# Side-chain chemistry at a minibinder interface with an XRE-family regulator

The site posed a problem of mixed chemistry: arginine, glutamate, histidine and several hydroxyl groups shared a surface with alanines, a valine and a tyrosine ring. A binder had to cover nonpolar surface without leaving buried polar groups unpaired. The target was a putative XRE-family transcriptional regulator from Micrococcales, possibly a single domain of it.

Target sequence: MAQFWQVTYTWRLREVMAANGMYATSDIIGHLAEHGITMSTSQAHRLVTGTPDRLNLTVLAALCHILGVTTDELIDTNTHLVGVKPRAIGDTERHPRRARNGPVIRPVRAVITPPPGADDQ

The starting binder, a 94-residue helical protein: SNEYEFLENIDLSEIFDEVMEGINDENADYVYDVFVDYAKLWILTGLGEDKIVEHGVKELREGLGEAAEEKIEKYKRNFRRFLREVKRALRELQ

Co-folded model of the target and the binder:
């Protein structure tokens, strides 16, 4: 029995900010500054719109205080057990078609100005 | 899940390329990120289109600075088209 745990998460900062009337990504900057955290507009945009795979815990704590929420309201986790897929009698495993065949068209970057959150973060 | 999750089933980059008419813009990656973010906010909040456009244009100005001022009205027009195409695509998924 081959099993492993899969962990995923959703970063809900944009949604929680909107519930607090903060619609622009930069609306959090002044609040963070009041908590001793300096953040540029580019940094705020990436924090709010991205899905961070690393996060300073002090920033997380400040966000919770600013927005009146707990950590689990900002980071919605999902953990589930994944096993070896049973093979259908006489059949091979089917491929997920949608994930592989969608058009992957994105604007070509031709600028010197670094866009926030366009690439690996 | 909700309608916000249905955005994953829409080819947002295809819609973006359509409203920009395939024009290579030096700021295209950043403009795309803003368009998508505010479209998601619009679906999430149900705010009026004009209010979402106002916030998105403000963010474009803040992120691009004076270099974008000659293009801001074009971005605003294309942003409205983007938002409307996203809503149309969501209706078709229902």
């Amino acid at each position: 029995m081959a099993q492993f745990w899969q962990v995923t998460y959703t970063w809900r900062l944009r949604e929680v900010m909107a519930a607090n009337g903060m619609y622009a990504t930069s609306d959090i900057i002044g609040h963070l500054a009041e908590h001793g955290i300096t953040m540029s507009t580019s940094q705020a945009h990436r924090l709010v719109t991205g899905t961070p795979d690393r996060l300073n815990l002090t920033v997380l704590a400040a966000l919770c205080h600013i927005l009146g929420v707990t950590t689990d309201e900002l980071i919605d986790t999902n953990t589930h057990l994944v096993g070896v897929k049973p093979r259908a009698i006489g059949d091979t495993e089917r491929h997920p078609r949608r994930a592989r065949n969608g058009p992957v068209i994105r604007p070509v970057r031709a600028v010197i100005t670094p866009p926030p959150g366009a690439d690996d973060q | 899940s909700n309608e916000y999750e249905f955005l994953e089933n829409i080819d947002l980059s295809e819609i973006f390329d359509e409203v920009m008419e395939g024009i290579n813009d030096e700021n295209a990656d950043y403009v795309y990120d803003v368009f998508v973010d505010y479209a998601k906010l619009w679906i999430l909040t149900g705010l009026g289109e004009d209010k979402i456009v106002e916030h998105g244009v403000k963010e474009l100005r803040e992120g691009l600075g004076e270099a974008a001022e000659e293009k801001i009205e074009k971005y605003k027009r294309n942003f409205r088209r983007f938002l409307r195409e996203v809503k149309r695509a969501l209706r078709e998924l229902q």

All structures and outcomes here were computed by structure prediction, and none was measured in an experiment. Each mutant was made from, and compared with, the best design so far, called the baseline.

## Binder helices 3 and 4

The first mutant changed Leu44 to Thr in helix 3 of the starting binder, which had no reliable placement on the target. The edit was computed to be unfavorable and was dropped. The mutant could not be placed either, so no contacts explained the result.

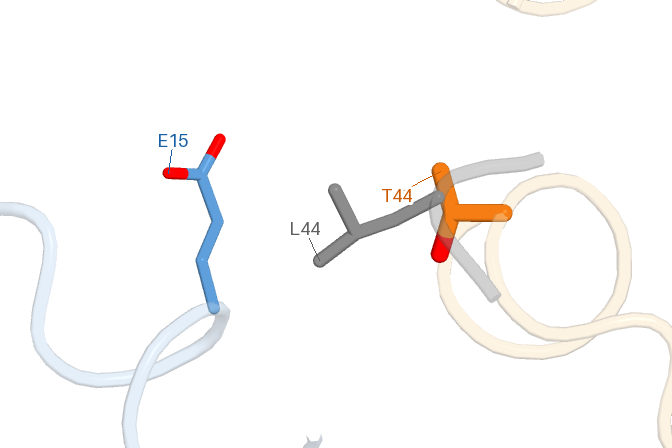
Leu44 to Thr near target Glu15, with the old side chain gray, the new one orange and the target's residue blue. In every panel, a dashed line is a polar contact in that particular model; the description keeps to bonds found in a majority of the models.

The next mutant combined Asp29 to Ile in helix 3 with His55 to Phe in helix 4, neither old residue having defined contacts. It came out ahead in the prediction and became the baseline. Phe55 rested against target Tyr23, while Ile29 made no consistent contact. A nonpolar ring plausibly suited the tyrosine, although the two edits were not separated here.

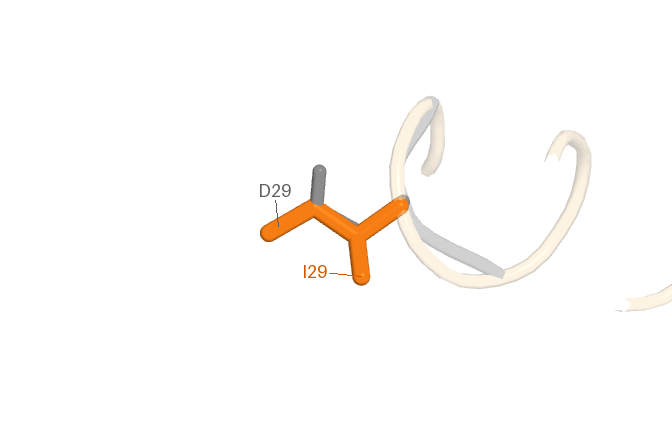
Asp29 to Ile, with the old binder superimposed on the new pose and no target residue close enough to draw.

Gly56 to Leu altered a helix 4 residue with no persistent target contact. The modelled interaction got much stronger, and the edit was kept. Leu56 made no lasting contact either, but the binder shifted: its Lys58 met target Ala24, and its Glu59 hydrogen-bonded to the backbone of target Thr25. Leucine favors helices far more than glycine does and may have steadied this one.

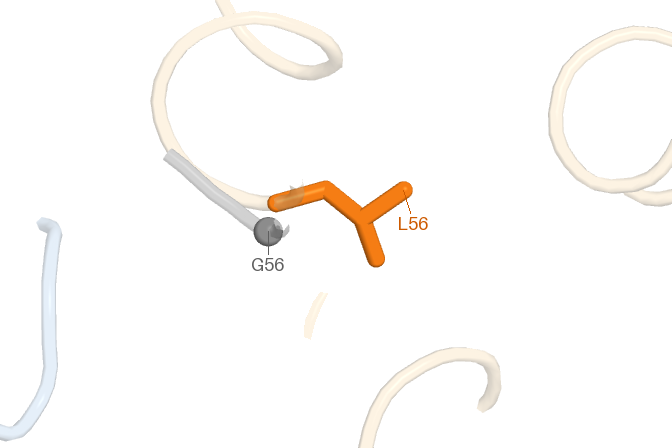
Gly56 to Leu, with no target residue close enough to draw.

Three edits followed together: Ile29 to Asp, restoring the original residue, Val34 to Ser in helix 3, and Glu70 to Lys in helix 5. Of the old residues, only Val34 grazed the target, at His45. The mutant outperformed the baseline in silico by a wide margin and replaced it.

Contacts at the edited positions were unchanged. Elsewhere, binder Tyr30 gained a hydrogen bond to target His45, Leu44 reached target Arg14, and Phe55 reached target Ala24. Binder Lys58 lost a salt bridge with target Asp27, and Glu59 lost its bond to the target backbone. The benefit appeared indirect and could not be assigned to one edit.

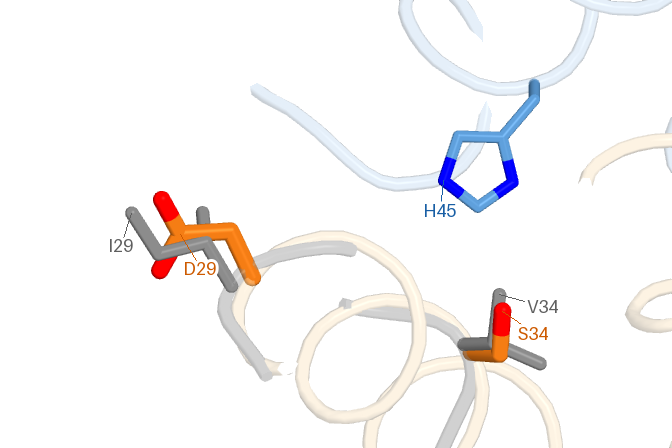
Ile29 to Asp and Val34 to Ser near target His45, with the old binder superimposed on the new pose.

## The faces toward target Arg14 and Tyr23

Asp33 to Pro, Lys40 to Leu and Phe55 to Met were combined. Asp33 had brushed target His45 and Thr49, Lys40 had brushed target Arg14, and Phe55 had lain against target Tyr23 and Ala24. The set was predicted to weaken binding greatly and was discarded. No dependable pose remained; proline could have distorted helix 3, but loss of the ring could also have mattered.

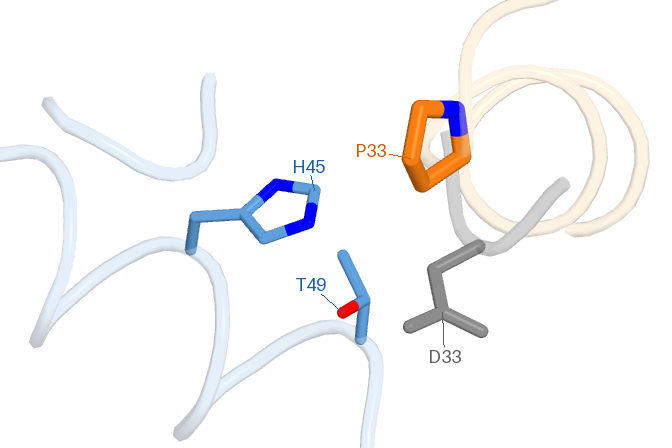
Asp33 to Pro near target His45 and Thr49, with the mutant superimposed on the baseline pose.

Asp37 to Asn was paired with Leu41 to Tyr in helix 3. Asp37 had formed a salt bridge with target Arg14 and contacted target Thr49, while Leu41 had nestled among target Arg14, Ala18 and Tyr23. The pair came out far behind in the prediction. Both new residues kept those neighbors, but the salt bridge became a hydrogen bond. The binder shifted, bringing its Lys40 near the like-charged target Arg14 and breaking the bond from its Tyr30 to target His45. Lost charge pairing, added bulk or both may have been responsible.

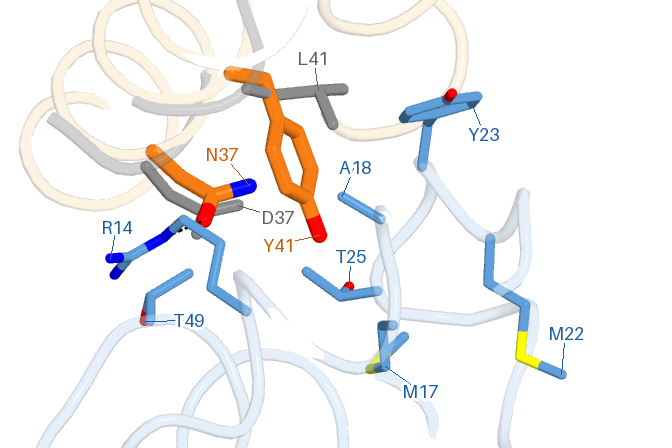
Leu41 to Tyr and Asp37 to Asn among target residues including Arg14, Ala18, Tyr23 and Thr49.

Another mutant carried Leu41 to Val, Leu44 to Thr and Glu62 to Lys. The leucines had together covered target Arg14, Glu15, Ala18 and Tyr23, and Glu62 in helix 4 had hydrogen-bonded to target Ser26. The combination was computed to be strongly unfavorable, with no settled pose. Shorter side chains probably covered less surface, though the charge reversal confounded that reading.

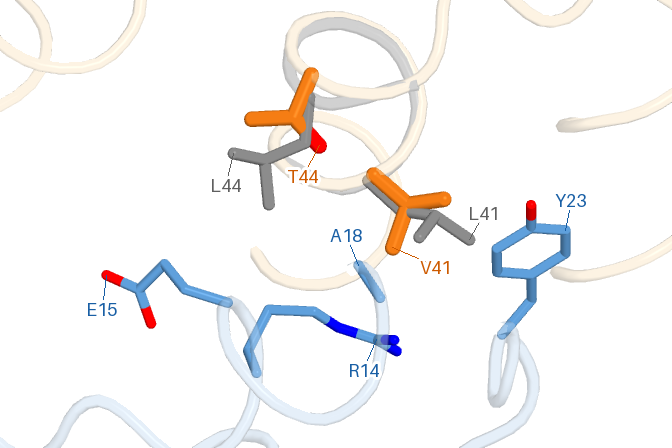
Leu41 to Val and Leu44 to Thr, superimposed on the baseline pose beside target Arg14, Glu15, Ala18 and Tyr23.

In helix 4, Val53 to Thr accompanied Phe55 to Ile. Val53 had no regular target contact, whereas Phe55 covered target Tyr23 and Ala24. The modelled interaction got much weaker. Ile55 touched the same residues, but the binder moved, its Tyr4 leaving target Glu15 and its Tyr30 losing the bond to target His45. A branched side chain may have been a poor substitute for a flat ring, although Thr53 could have contributed.

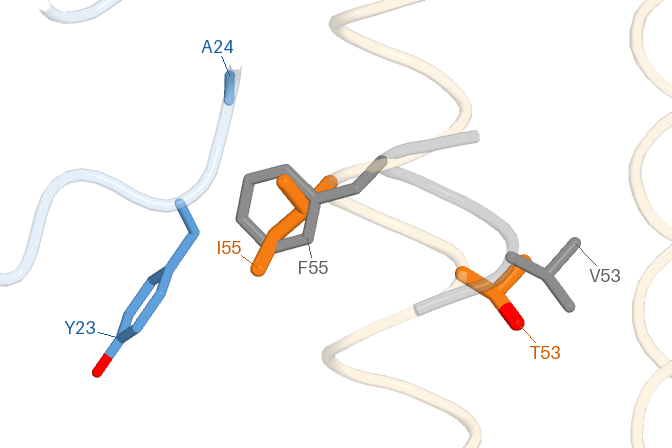
Phe55 to Ile and Val53 to Thr, with target Tyr23 and Ala24.

## Around target His45, Ala18 and Glu15

Ser34 to Glu replaced a residue in only faint contact with target His45. The mutant badly underperformed in silico and had no reliable pose. Since valine and serine had both been accommodated, glutamate's length or charge was the likely obstacle.

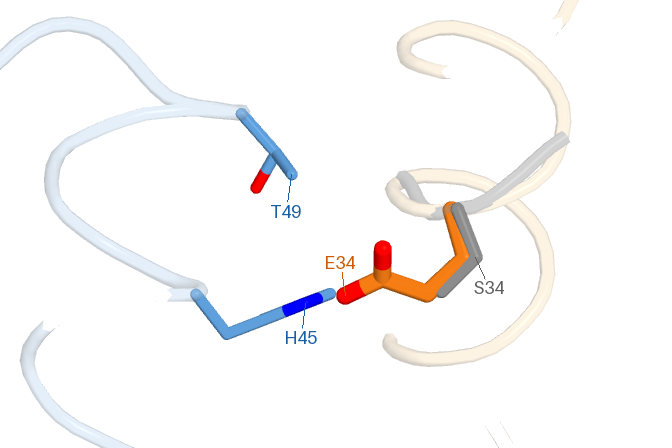
Ser34 to Glu near target His45 and Thr49, superimposed on the baseline pose.

Tyr30 to Phe removed the hydroxyl from a helix 3 residue that both leaned on and hydrogen-bonded to target His45. This was predicted to weaken binding. The ring contact survived without the hydrogen bond, the pose shifted, and binder Leu44 left target Arg14. The hydroxyl apparently helped to position the helix.

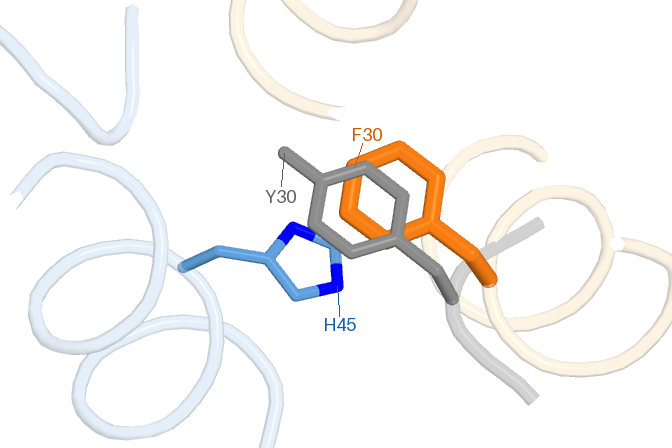
Tyr30 to Phe beside target His45.

Leu41 to Gln changed only the residue seated among target Arg14, Ala18 and Tyr23. It was computed to be highly unfavorable, and the binder lost its defined placement. A polar amide was probably ill suited to the methyl group, ring and arginine stem lining this spot.

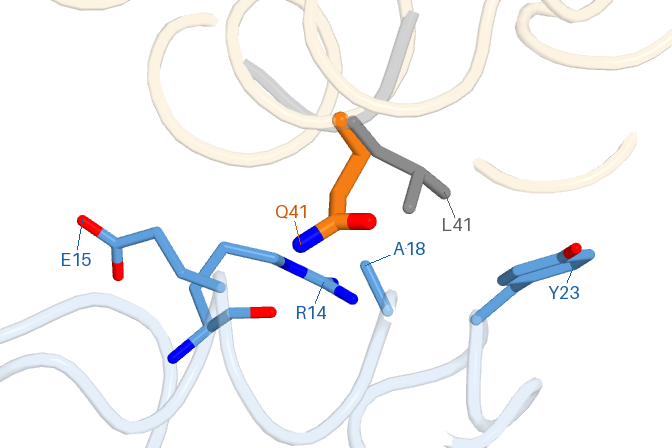
Leu41 to Gln, superimposed on the baseline pose beside target Arg14, Glu15, Ala18 and Tyr23.

Tyr4 to Arg, in helix 1, replaced a residue that lay against target Glu15 and hydrogen-bonded to it. The mutant came out far behind in the prediction. Arg4 formed a salt bridge with that glutamate, but the packing disappeared, as did binder Leu44's contact with target Arg14. An exposed ion pair seemingly could not replace the ring's close fit.

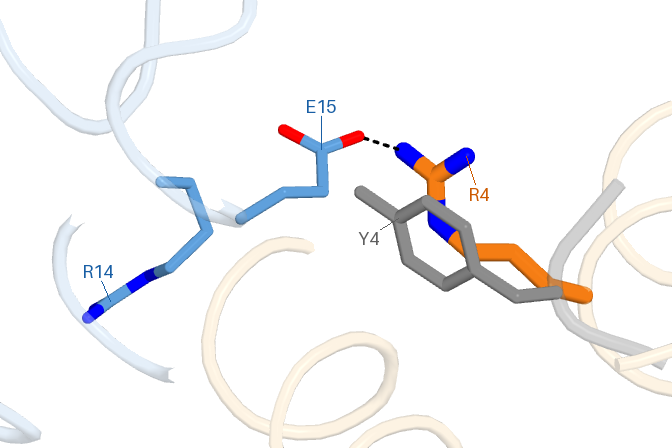
Tyr4 to Arg beside target Arg14 and Glu15.

## Target Thr25 and the neighboring surface

Tyr4 to Asn, Tyr38 to Gln and Glu59 to Met were made together. Tyr4 had engaged target Glu15, Tyr38 had hydrogen-bonded to the backbone of target Thr25, and Glu59 had both packed against and hydrogen-bonded to target Thr25 and His45. The modelled interaction got far weaker, leaving no trustworthy pose. Several polar contacts were disturbed at once, so no single edit could be blamed.

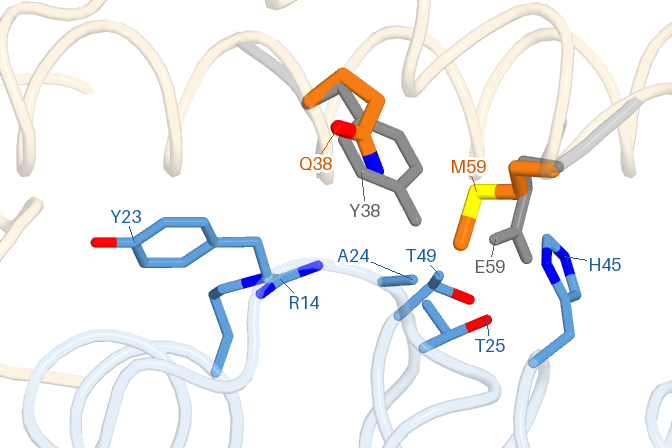
Glu59 to Met and Tyr38 to Gln, superimposed on the baseline pose near target residues including Thr25 and His45.

Phe55 to Gly removed the side chain covering target Tyr23 and Ala24. This was predicted to weaken binding sharply. Gly55 scarcely reached either residue, and the binder shifted, losing the hydrogen bonds from its Tyr4 and Tyr30. The ring had probably anchored the pose, although glycine may also have loosened the helix.

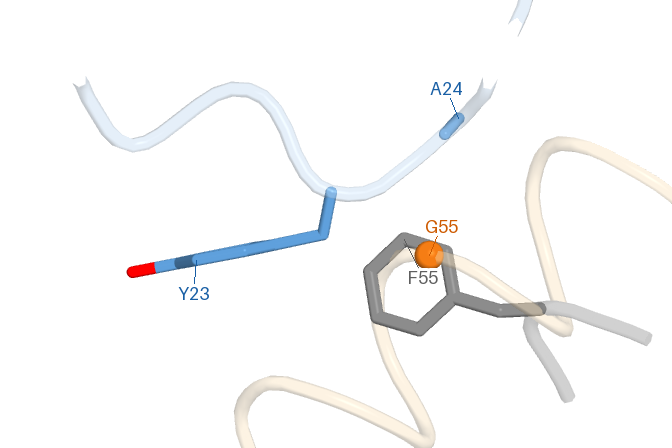
Phe55 to Gly beside target Tyr23 and Ala24.

Leu41 to His revisited the contact with target Arg14, Ala18 and Tyr23. The mutant underperformed severely in silico and could not be placed with confidence. As with glutamine, polarity probably conflicted with the nonpolar surroundings.

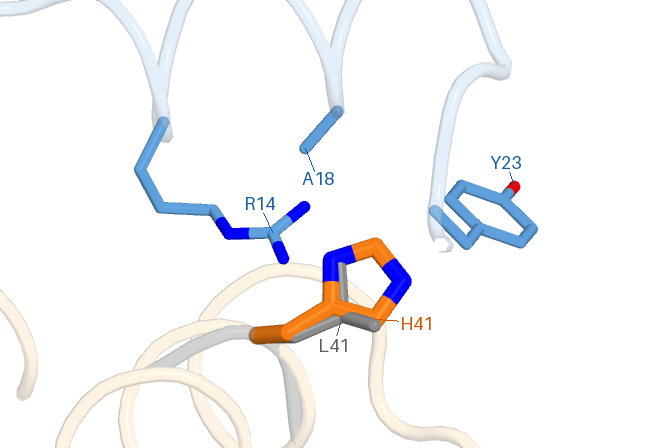
Leu41 to His, superimposed on the baseline pose beside target Arg14, Ala18 and Tyr23.

Leu44 to Phe, Phe55 to Leu and Glu59 to Val altered residues that had contacted target Arg14 and Glu15, Tyr23 and Ala24, and Thr25 and His45, respectively. The set was computed to be very unfavorable and gave no dependable pose. Valine could not supply glutamate's hydrogen bonds, but the two changes in shape may have mattered as well.

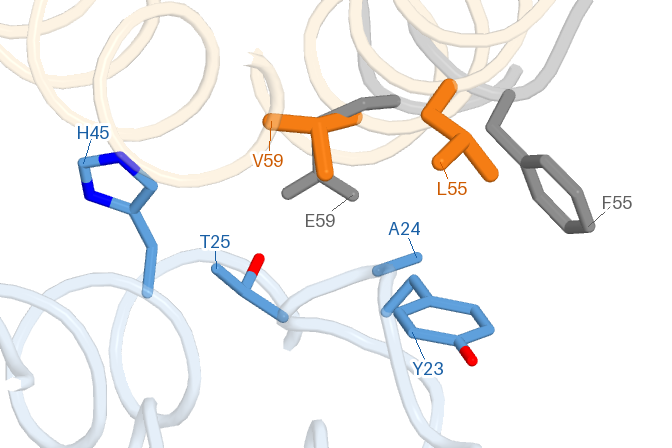
Glu59 to Val and Phe55 to Leu, superimposed on the baseline pose beside target Tyr23, Ala24, Thr25 and His45.

Tyr4 to Arg was then combined with Asp37 to Val and Leu41 to Ile. The old residues had contacted target Glu15, Arg14 and Thr49, and the patch around Ala18. The mutant came out far behind in the prediction, without a defined pose. Arg4 had already been costly alone, so the effects of removing the acid and reshaping the leucine remained unresolved.

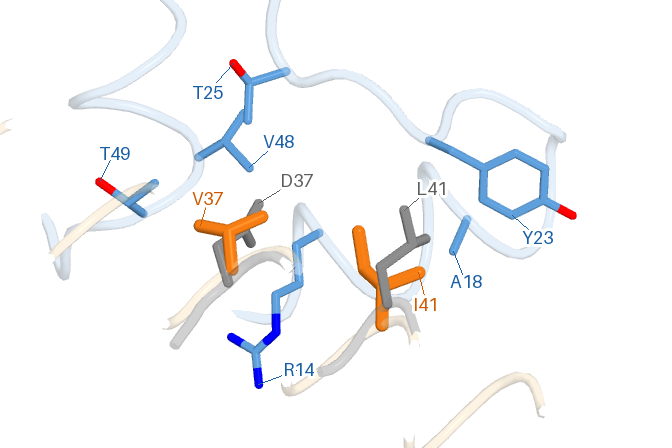
Asp37 to Val and Leu41 to Ile, superimposed on the baseline pose near target residues including Arg14, Ala18, Tyr23 and Thr49.

## What the predictions favor at this site

The best design carried Val34 to Ser, His55 to Phe, Gly56 to Leu and Glu70 to Lys. It had a confidently modelled interface and far outperformed the starting binder in silico.

Its sequence: SNEYEFLENIDLSEIFDEVMEGINDENADYVYDSFVDYAKLWILTGLGEDKIVEFLVKELREGLGEAAEKKIEKYKRNFRRFLREVKRALRELQ

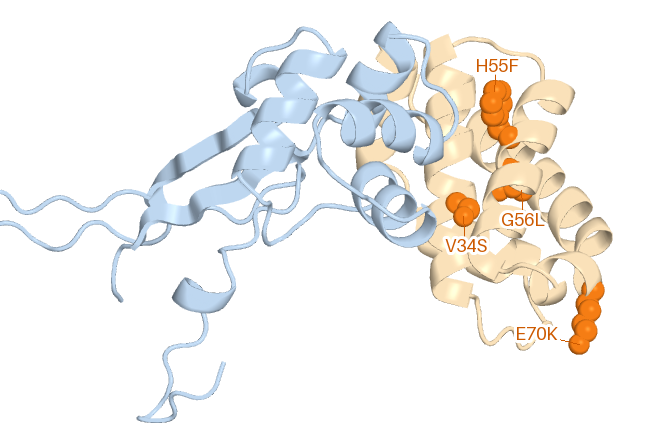
The final complex, with the target pale blue, the binder pale orange and side chains that differ from the start as orange spheres.

The predictions favored a nonpolar center, with binder Phe55 on target Tyr23 and Ala24 and binder Leu41 among target Arg14, Ala18 and Tyr23. Binder Leu44 extended the packing to target Glu15, while binder Thr45, Leu47 and Lys58, which were never varied, flanked the target's Tyr23 and Ala24. Behind the interface, leucine was preferred to glycine at binder position 56.

Around this center, the predictions favored tyrosines at binder positions 4 and 30, each combining packing with a hydrogen bond, to target Glu15 and His45 respectively. Four other binder residues supplied polar contacts, though they were edited only in combinations: Asp37 to target Arg14, Tyr38 to the target's Thr25 backbone, Glu59 to target Thr25 and His45, and Glu62 to target Ser26.

On the binder, the predictions argued against polar residues at position 41, a long acidic side chain at 34, loss of the ring at 55, loss of the hydroxyl at 30, and trading the tyrosine at 4 for a salt bridge.